The site on this HTH hxlR-type domain-containing protein posed a problem of mixed chemistry. Aromatic and aliphatic side chains lay among glutamates, lysines and arginines, so a binder had to cover nonpolar surface while accommodating charges of both signs. None of the binders described here was made or assayed, and their structures and binding effects are all predictions.

Target sequence: MKIRSEFTCPLEVTLDMISGKWKPIIIWRLRLGKQQLSTLNKDIQGINQKMLIQHLSELIECGIVEKITYGGYPLKVEYFLTELGWKFLRGLEVFQKIGQEYLGQYDNKSFLSNAR

Starting nanobody (VHH): EVQVVESGGGLVQPGGSLRLSCAASGFTSSEVLGYIAWYRQAPGNQHERVAIILSDGFTDYRDSVKGRFTISRDNAKNTGYLQMNSLKSEDTAVYYCATYVRTRGRRGIGREYWGQGTQVTVSS

A model of the two together, with the target as the first chain:
């Protein structure tokens, strides 16, 4: 992941941190708390496991997501939002509302059930 | 190891009030308490975030509790509070405190700790 070294607006930095179609969705799915990789992969339509792991690694590198590994049992790994991640989620809640309003114009139940 | 203990749950009539407390302890010298969040879970439902307060004082609330619940924190005591007013039957749930604990001076290095939960029941 790359954050541009020169910019005219701080928004450019935050957008670089969550660039691409998957990173905002990953952050959104973590709104419920800690999630296992298998749950995230199941809940995000169209992402494969290799892409999901790569994006999670990038979100961890920039401090938005944290990974926790439990001992005492064959490997259990969960991902969750850091304090910075929660700030990004607040911005994404606005985008989620905008998306819901846009989709409501078409009265498409399939979109609304998948937008959760 | 960090330990999180909730208290203040109970049985209350509709329209009543309760104040939940979340005490975090057991930090090492390199650990700092970040956000404090309250979640709730009713039978048959997933956990849902009720409120969160960040270390800088920023707060956010679920729409259904906005105006009725107030989250606050005492950083000197590493304790968070959830004041719940105008309680409704739909607020009945087990309430969990979740705390984010990070390593001092390291962005994004941390762990989330959950308490055991405290029951809140609102019934006439």
């Amino acid at each position: 992941m790359k954050i541009r070294s020169e910019f005219t607006c701080p928004l450019e930095v935050t957008l670089d941190m969550i660039s691409g179609k998957w990173k905002p969705i990953i952050i959104w799915r973590l709104r419920l708390g800690k999630q296992q990789l298998s749950t995230l992969n199941k809940d995000i339509q169209g992402i494969n496991q290799k892409m999901l792991i790569q994006h999670l690694s990038e979100l961890i590198e920039c401090g938005i997501v944290e990974k926790i590994t439990y001992g005492g049992y064959p490997l259990k790994v969960e991902y969750f939002l850091t304090e910075l991640g929660w700030k990004f989620l607040r911005g994404l809640e606005v985008f989620q509302k905008i998306g819901q309003e846009y989709l409501g114009q078409y009265d498409n139940k399939s979109f609304l059930s998948n937008a959760r | 190891e960090v330990q999180v203990v909730e208290s203040g749950g109970g049985l209350v009539q509709p329209g009543g009030s309760l104040r939940l407390s979340c005490a975090a302890s057991g930090f090492t010298s390199s650990e700092v308490l970040g956000y404090i969040a309250w979640y709730r879970q009713a039978p048959g439902n997933q956990h849902e975030r009720v409120a969160i307060i960040l270390s800088d004082g920023f707060t956010d609330y679920r729409d259904s509790v906005k105006g009725r619940f107030t989250i606050s924190r005492d950083n000197a005591k590493n304790t968070g509070y959830l004041q719940m007013n105008s309680l409704k039957s739909e607020d009945t749930a087990v309430y969990y405190c979740a705390t984010y604990v990070r390593t001092r001076g390291r962005r994004g290095i941390g762990r989330e700790y959950w308490g055991q939960g405290t029951q809140v029941t609102v019934s006439s």

Residues were numbered sequentially along each chain, not by an antibody scheme. Each candidate carried replacements in the nanobody and was compared with the parent sequence, the best design up to that point.

The first candidate combined G34R in CDR1 with G110F in CDR3, where the glycines had only grazed target Glu83 and Glu66, respectively. Predicted affinity was essentially unchanged, and neither replacement was kept. Arg34 formed a salt bridge with target Glu83, and Phe110 rested against target Glu66 and Phe80. Other contacts shifted, and losses such as the backbone hydrogen bond from binder Tyr35 to target Glu83 may have offset the gains.

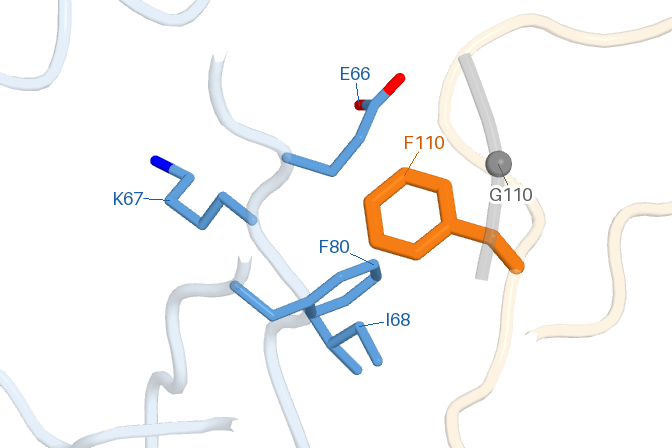
G110F is shown near target Glu66 and Phe80, with the old side chain in gray, the new one in orange and target residues in blue. Each close-up shows one of several predicted models, with close polar atoms joined by dashes; only those that persist from model to model count as bonds in the text.

D60T replaced a CDR2 aspartate that sat close to the like charge of target Glu93. The candidate was predicted to bind about as tightly as the parent sequence, which was retained. Thr60 made only marginal contact with target Trp86 and Glu93, suggesting that the repulsion had cost little.

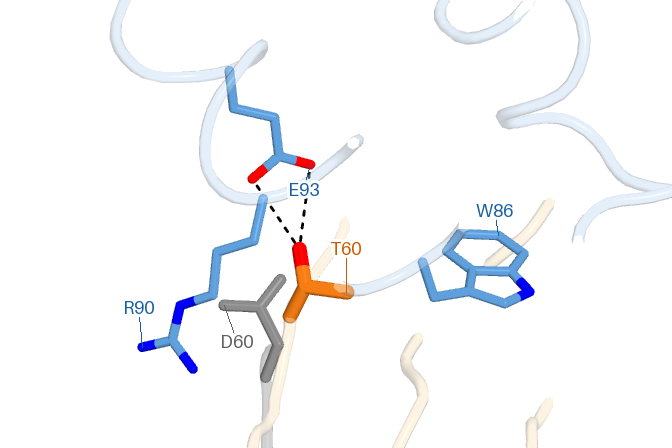
D60T is shown with target Trp86, Arg90 and Glu93.

D60E lengthened the same acidic side chain, while R111I replaced a CDR3 arginine with no consistent target contact. The pair was expected to reduce affinity sharply and was dropped. No reliable binding orientation emerged, so the loss could not be traced to a contact or to either replacement.

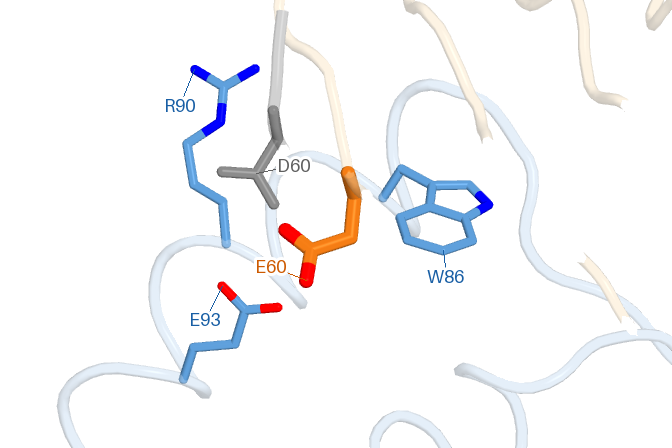
D60E is shown near target Trp86, Arg90 and Glu93.

Y35K altered a CDR1 tyrosine that hydrogen-bonded to the backbone of target Leu81 and lay against Thr82, Glu83 and Trp86. Predicted affinity fell steeply, and Tyr35 stayed. The complex could no longer be modelled with confidence, probably because a flexible, charged lysine could not reproduce both the ring's flat surface and its well-placed hydroxyl.

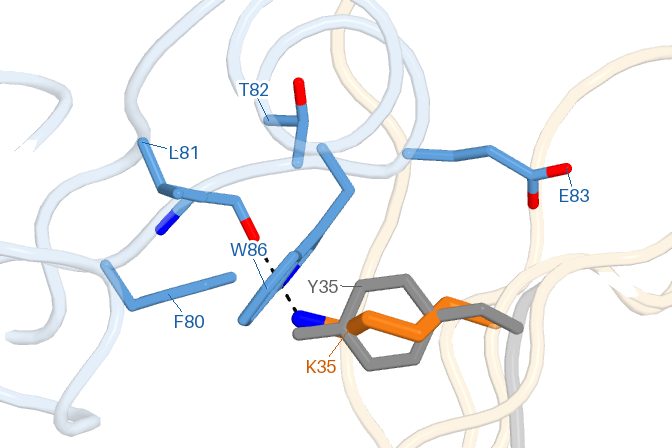
Y35K is shown with target Leu81, Thr82, Glu83 and Trp86.

In CDR2, F58S exchanged a phenylalanine resting on target Arg90 for a small polar residue. This was predicted to diminish binding and was not kept. Ser58 hydrogen-bonded to the same arginine, apparently a poor substitute for the broad contact a ring can make with that side chain.

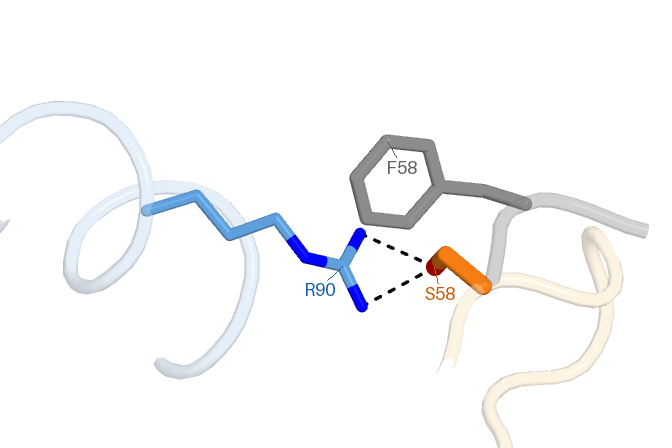
F58S is shown beside target Arg90.

F58W and Y100W enlarged two aromatic residues, the first lying on target Arg90 and the second, in CDR3, on target Phe80 and Thr82. The candidate was predicted to bind more tightly and became the parent sequence. Both tryptophans preserved those contacts, with Trp58 also reaching target Trp86 and Trp100 reaching target Glu66 and Glu83. Binder Glu112 gained a salt bridge to target Lys34 as well. The larger rings probably covered the site more fully, although their separate contributions were unresolved.

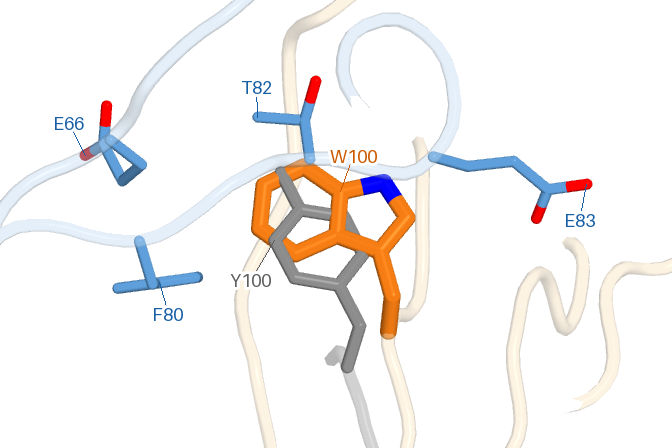
Y100W is shown among target Glu66, Phe80, Thr82 and Glu83.

E112Q neutralized the CDR3 glutamate that now paired with target Lys34 and touched Phe80. Predicted affinity fell, so the parent sequence stood. Gln112 still met target Phe80, but the salt bridge disappeared, as did the contact between binder Trp100 and target Glu66. The amide seemingly offered nothing in return.

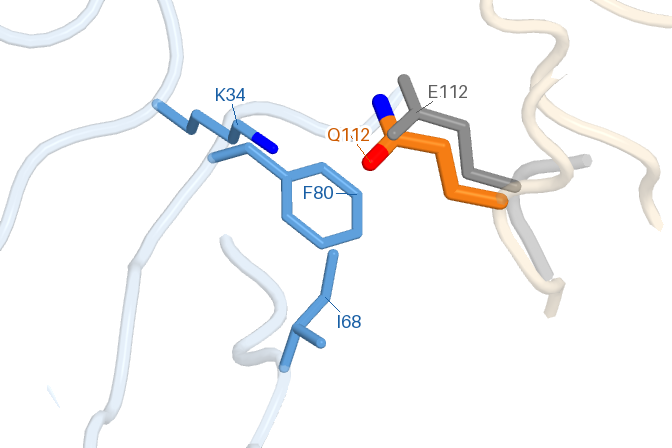
E112Q is shown with target Lys34, Ile68 and Phe80.

G34E placed an acid where glycine had brushed target Glu83. It was expected to leave affinity about the same and was not adopted. Glu34 lay against the target glutamate, where added contact may have balanced charge repulsion.

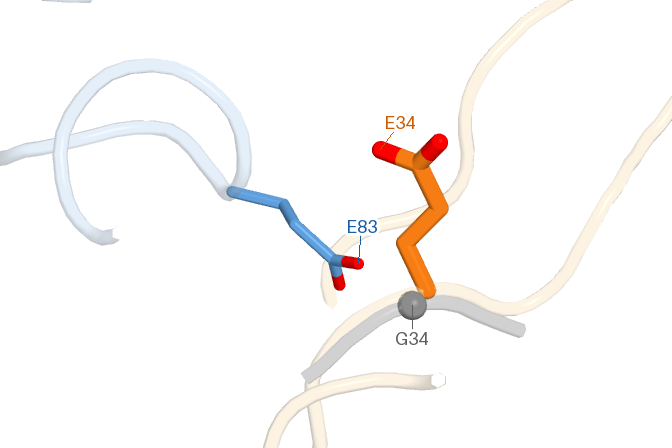
G34E is shown beside target Glu83.

R107T replaced a CDR3 arginine that had no stable partner on the target. The replacement was predicted to boost binding and was carried forward. Thr107 settled against target Leu84, a nonpolar neighbour that plausibly suited a compact, uncharged residue better than a long cation.

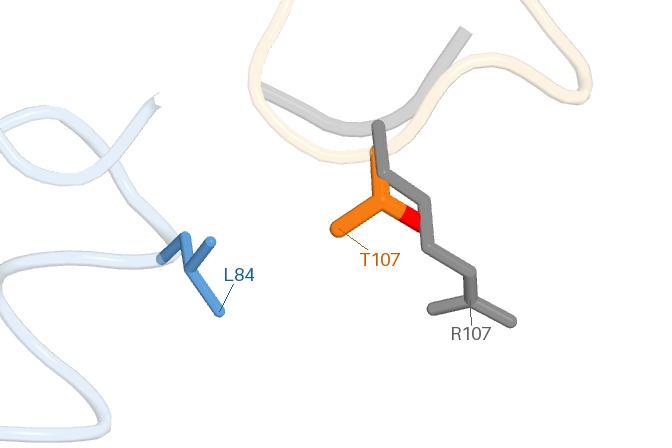
R107T is shown next to target Leu84.

W58E put a carboxylate in place of the indole spanning target Trp86 and Arg90. This candidate was predicted to bind more weakly and was set aside. Glu58 formed a salt bridge with target Arg90 but lost contact with Trp86. As with serine, a polar interaction appeared to be worth less here than an aromatic surface.

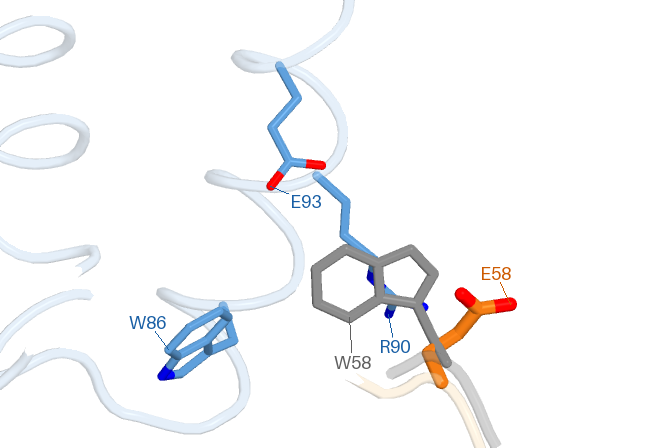
W58E is shown with target Trp86, Arg90 and Glu93.

D56E and R102K both preserved charge, at a CDR2 aspartate then paired with target Arg90 and a CDR3 arginine that scarcely reached target Glu83. Predicted affinity held steady, and the parent sequence was retained. Glu56 kept the salt bridge, and Lys102 formed another with target Glu83. However, each also approached a like charge on the target, Glu83 and Lys87 respectively, and binder Ser55 lost its backbone hydrogen bond to target Glu83. These effects may have cancelled.

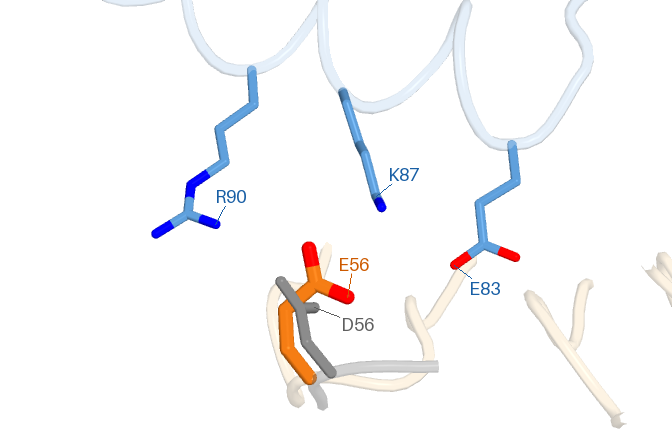
D56E is shown near target Glu83, Lys87 and Arg90.

E112I introduced a branched hydrocarbon where glutamate had bridged to target Lys34 and touched Phe80. It was expected to enhance affinity and entered the parent sequence. Ile112 contacted both Ile68 and Phe80 of the target. In the binder framework, Tyr39 gained a hydrogen bond to the backbone of target Lys34, His47 met that lysine, and Arg49 formed a main-chain hydrogen bond with target Leu32. Since glutamine had also given up the salt bridge, the benefit probably came from nonpolar packing and the accompanying framework contacts, not simply from removing the charge.

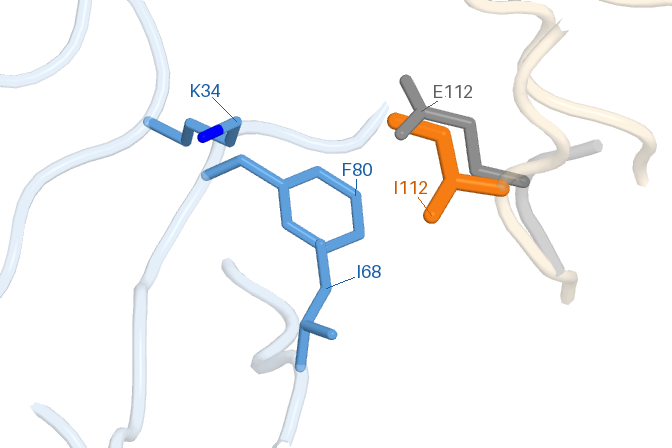
E112I is shown with target Lys34, Ile68 and Phe80.

L54K and I112M changed a CDR2 leucine lying on target Trp86 and the isoleucine lying on target Ile68 and Phe80. Predicted affinity fell greatly, and both were discarded. The nanobody could not be placed reliably. A charge in the nonpolar cluster around target Trp86 was a plausible cause, but the methionine could also have contributed.

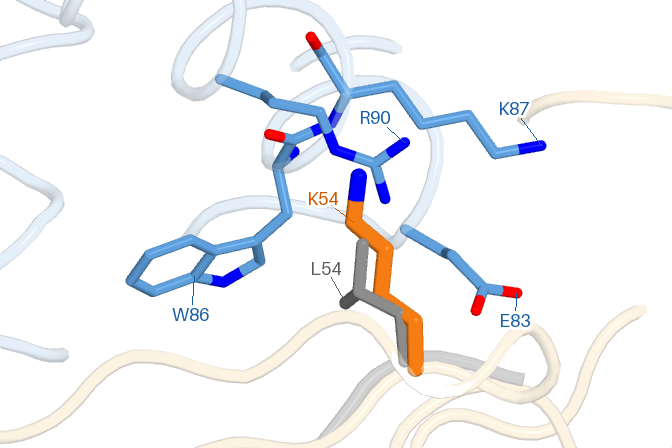
L54K is shown laid onto the parent sequence's pose, with target Glu83, Trp86, Lys87 and Arg90.

W58F shrank the ring that by then touched target Trp86, Arg90 and Glu93, while T107L enlarged the residue on target Leu84. Little change in binding was predicted, so the parent sequence stood. Phe58 kept only the contact with target Arg90, and Leu107 hardly reached target Leu84. Unless the replacements masked each other, phenylalanine was an adequate ring, and the earlier gain at binder position 107 may have owed something to losing arginine.

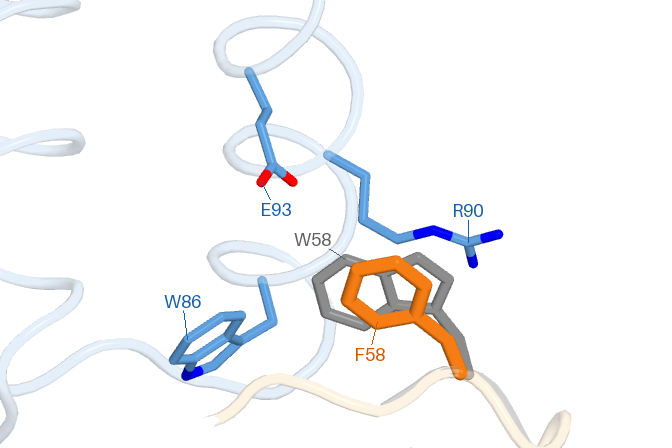
W58F is shown with target Trp86, Arg90 and Glu93.

G108S added a side chain to a CDR3 glycine that skimmed target Gly63, Thr82 and Leu84. The replacement was expected to reduce affinity and was not kept. Ser108 pressed against target Gly63, while binder Thr107 lost contact with target Leu84. Glycine's small size or backbone freedom may have let the loop sit closer.

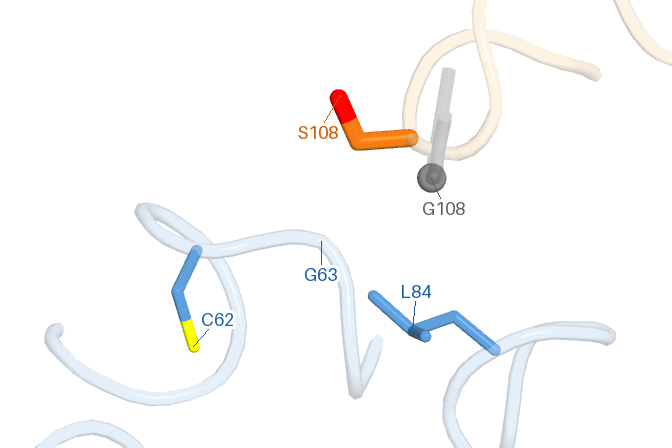
G108S is shown near target Cys62, Gly63 and Leu84.

D56I substituted a nonpolar residue for the aspartate paired with target Arg90. The candidate was predicted to bind far more weakly, and Asp56 remained. There was no dependable model of the complex, but isoleucine cannot form the salt bridge available to either acid, and its branching may also have strained the loop.

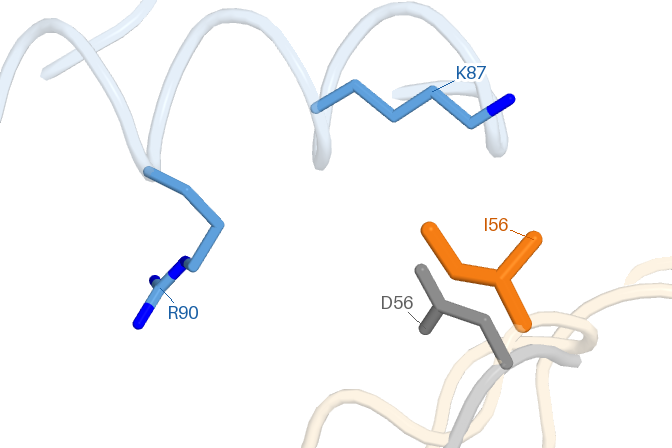
D56I is shown with target Lys87 and Arg90.

I52R changed a CDR2 isoleucine resting on target Trp86, and W100Y restored tyrosine where tryptophan covered target Glu66, Phe80, Thr82 and Glu83. Together they were predicted to diminish binding severely and were dropped. No trustworthy bound arrangement was obtained. Because Tyr100 had supported a defined interface in earlier sequences, the arginine was the likelier cause, although it was never examined alone.

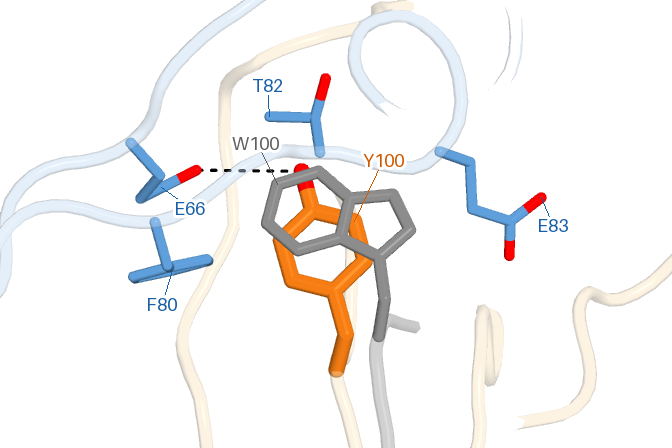
W100Y is shown among target Glu66, Phe80, Thr82 and Glu83.

The best design overall carried F58W, Y100W, R107T and E112I. Its interface was modelled with confidence, and it was predicted to bind far more tightly than the starting nanobody.

Final sequence: EVQVVESGGGLVQPGGSLRLSCAASGFTSSEVLGYIAWYRQAPGNQHERVAIILSDGWTDYRDSVKGRFTISRDNAKNTGYLQMNSLKSEDTAVYYCATWVRTRGRTGIGRIYWGQGTQVTVSS

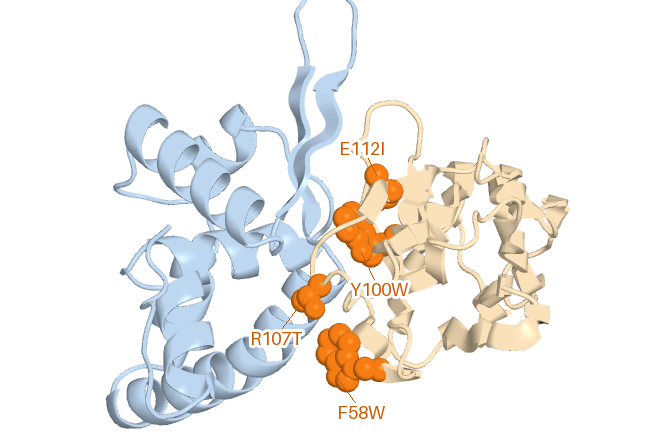
The whole final complex is shown with the target in pale blue, the binder in pale orange and the side chains that differ from the start as orange spheres.

Overall, the predictions favored covering the target's two aromatic residues with rings and aliphatic side chains. Around target Trp86, this meant binder Tyr35, nonpolar residues at positions 52 and 54, and an aromatic residue at 58 that also lay against target Arg90. Around target Phe80, it meant tryptophan at binder position 100 and isoleucine at 112, though the evidence for positions 52, 54 and 100 came only from paired replacements. The predictions also favored an acid at binder position 56 to pair with target Arg90, and an uncharged residue at 107 followed by glycine at 108 near target Leu84. They disfavored lysine at binder position 35, polar substitutes for the ring at 58, glutamine at 112 and, less certainly, positive charges at 52 or 54 and the combination of D60E with R111I. Adding a salt bridge was not in itself enough to raise predicted affinity.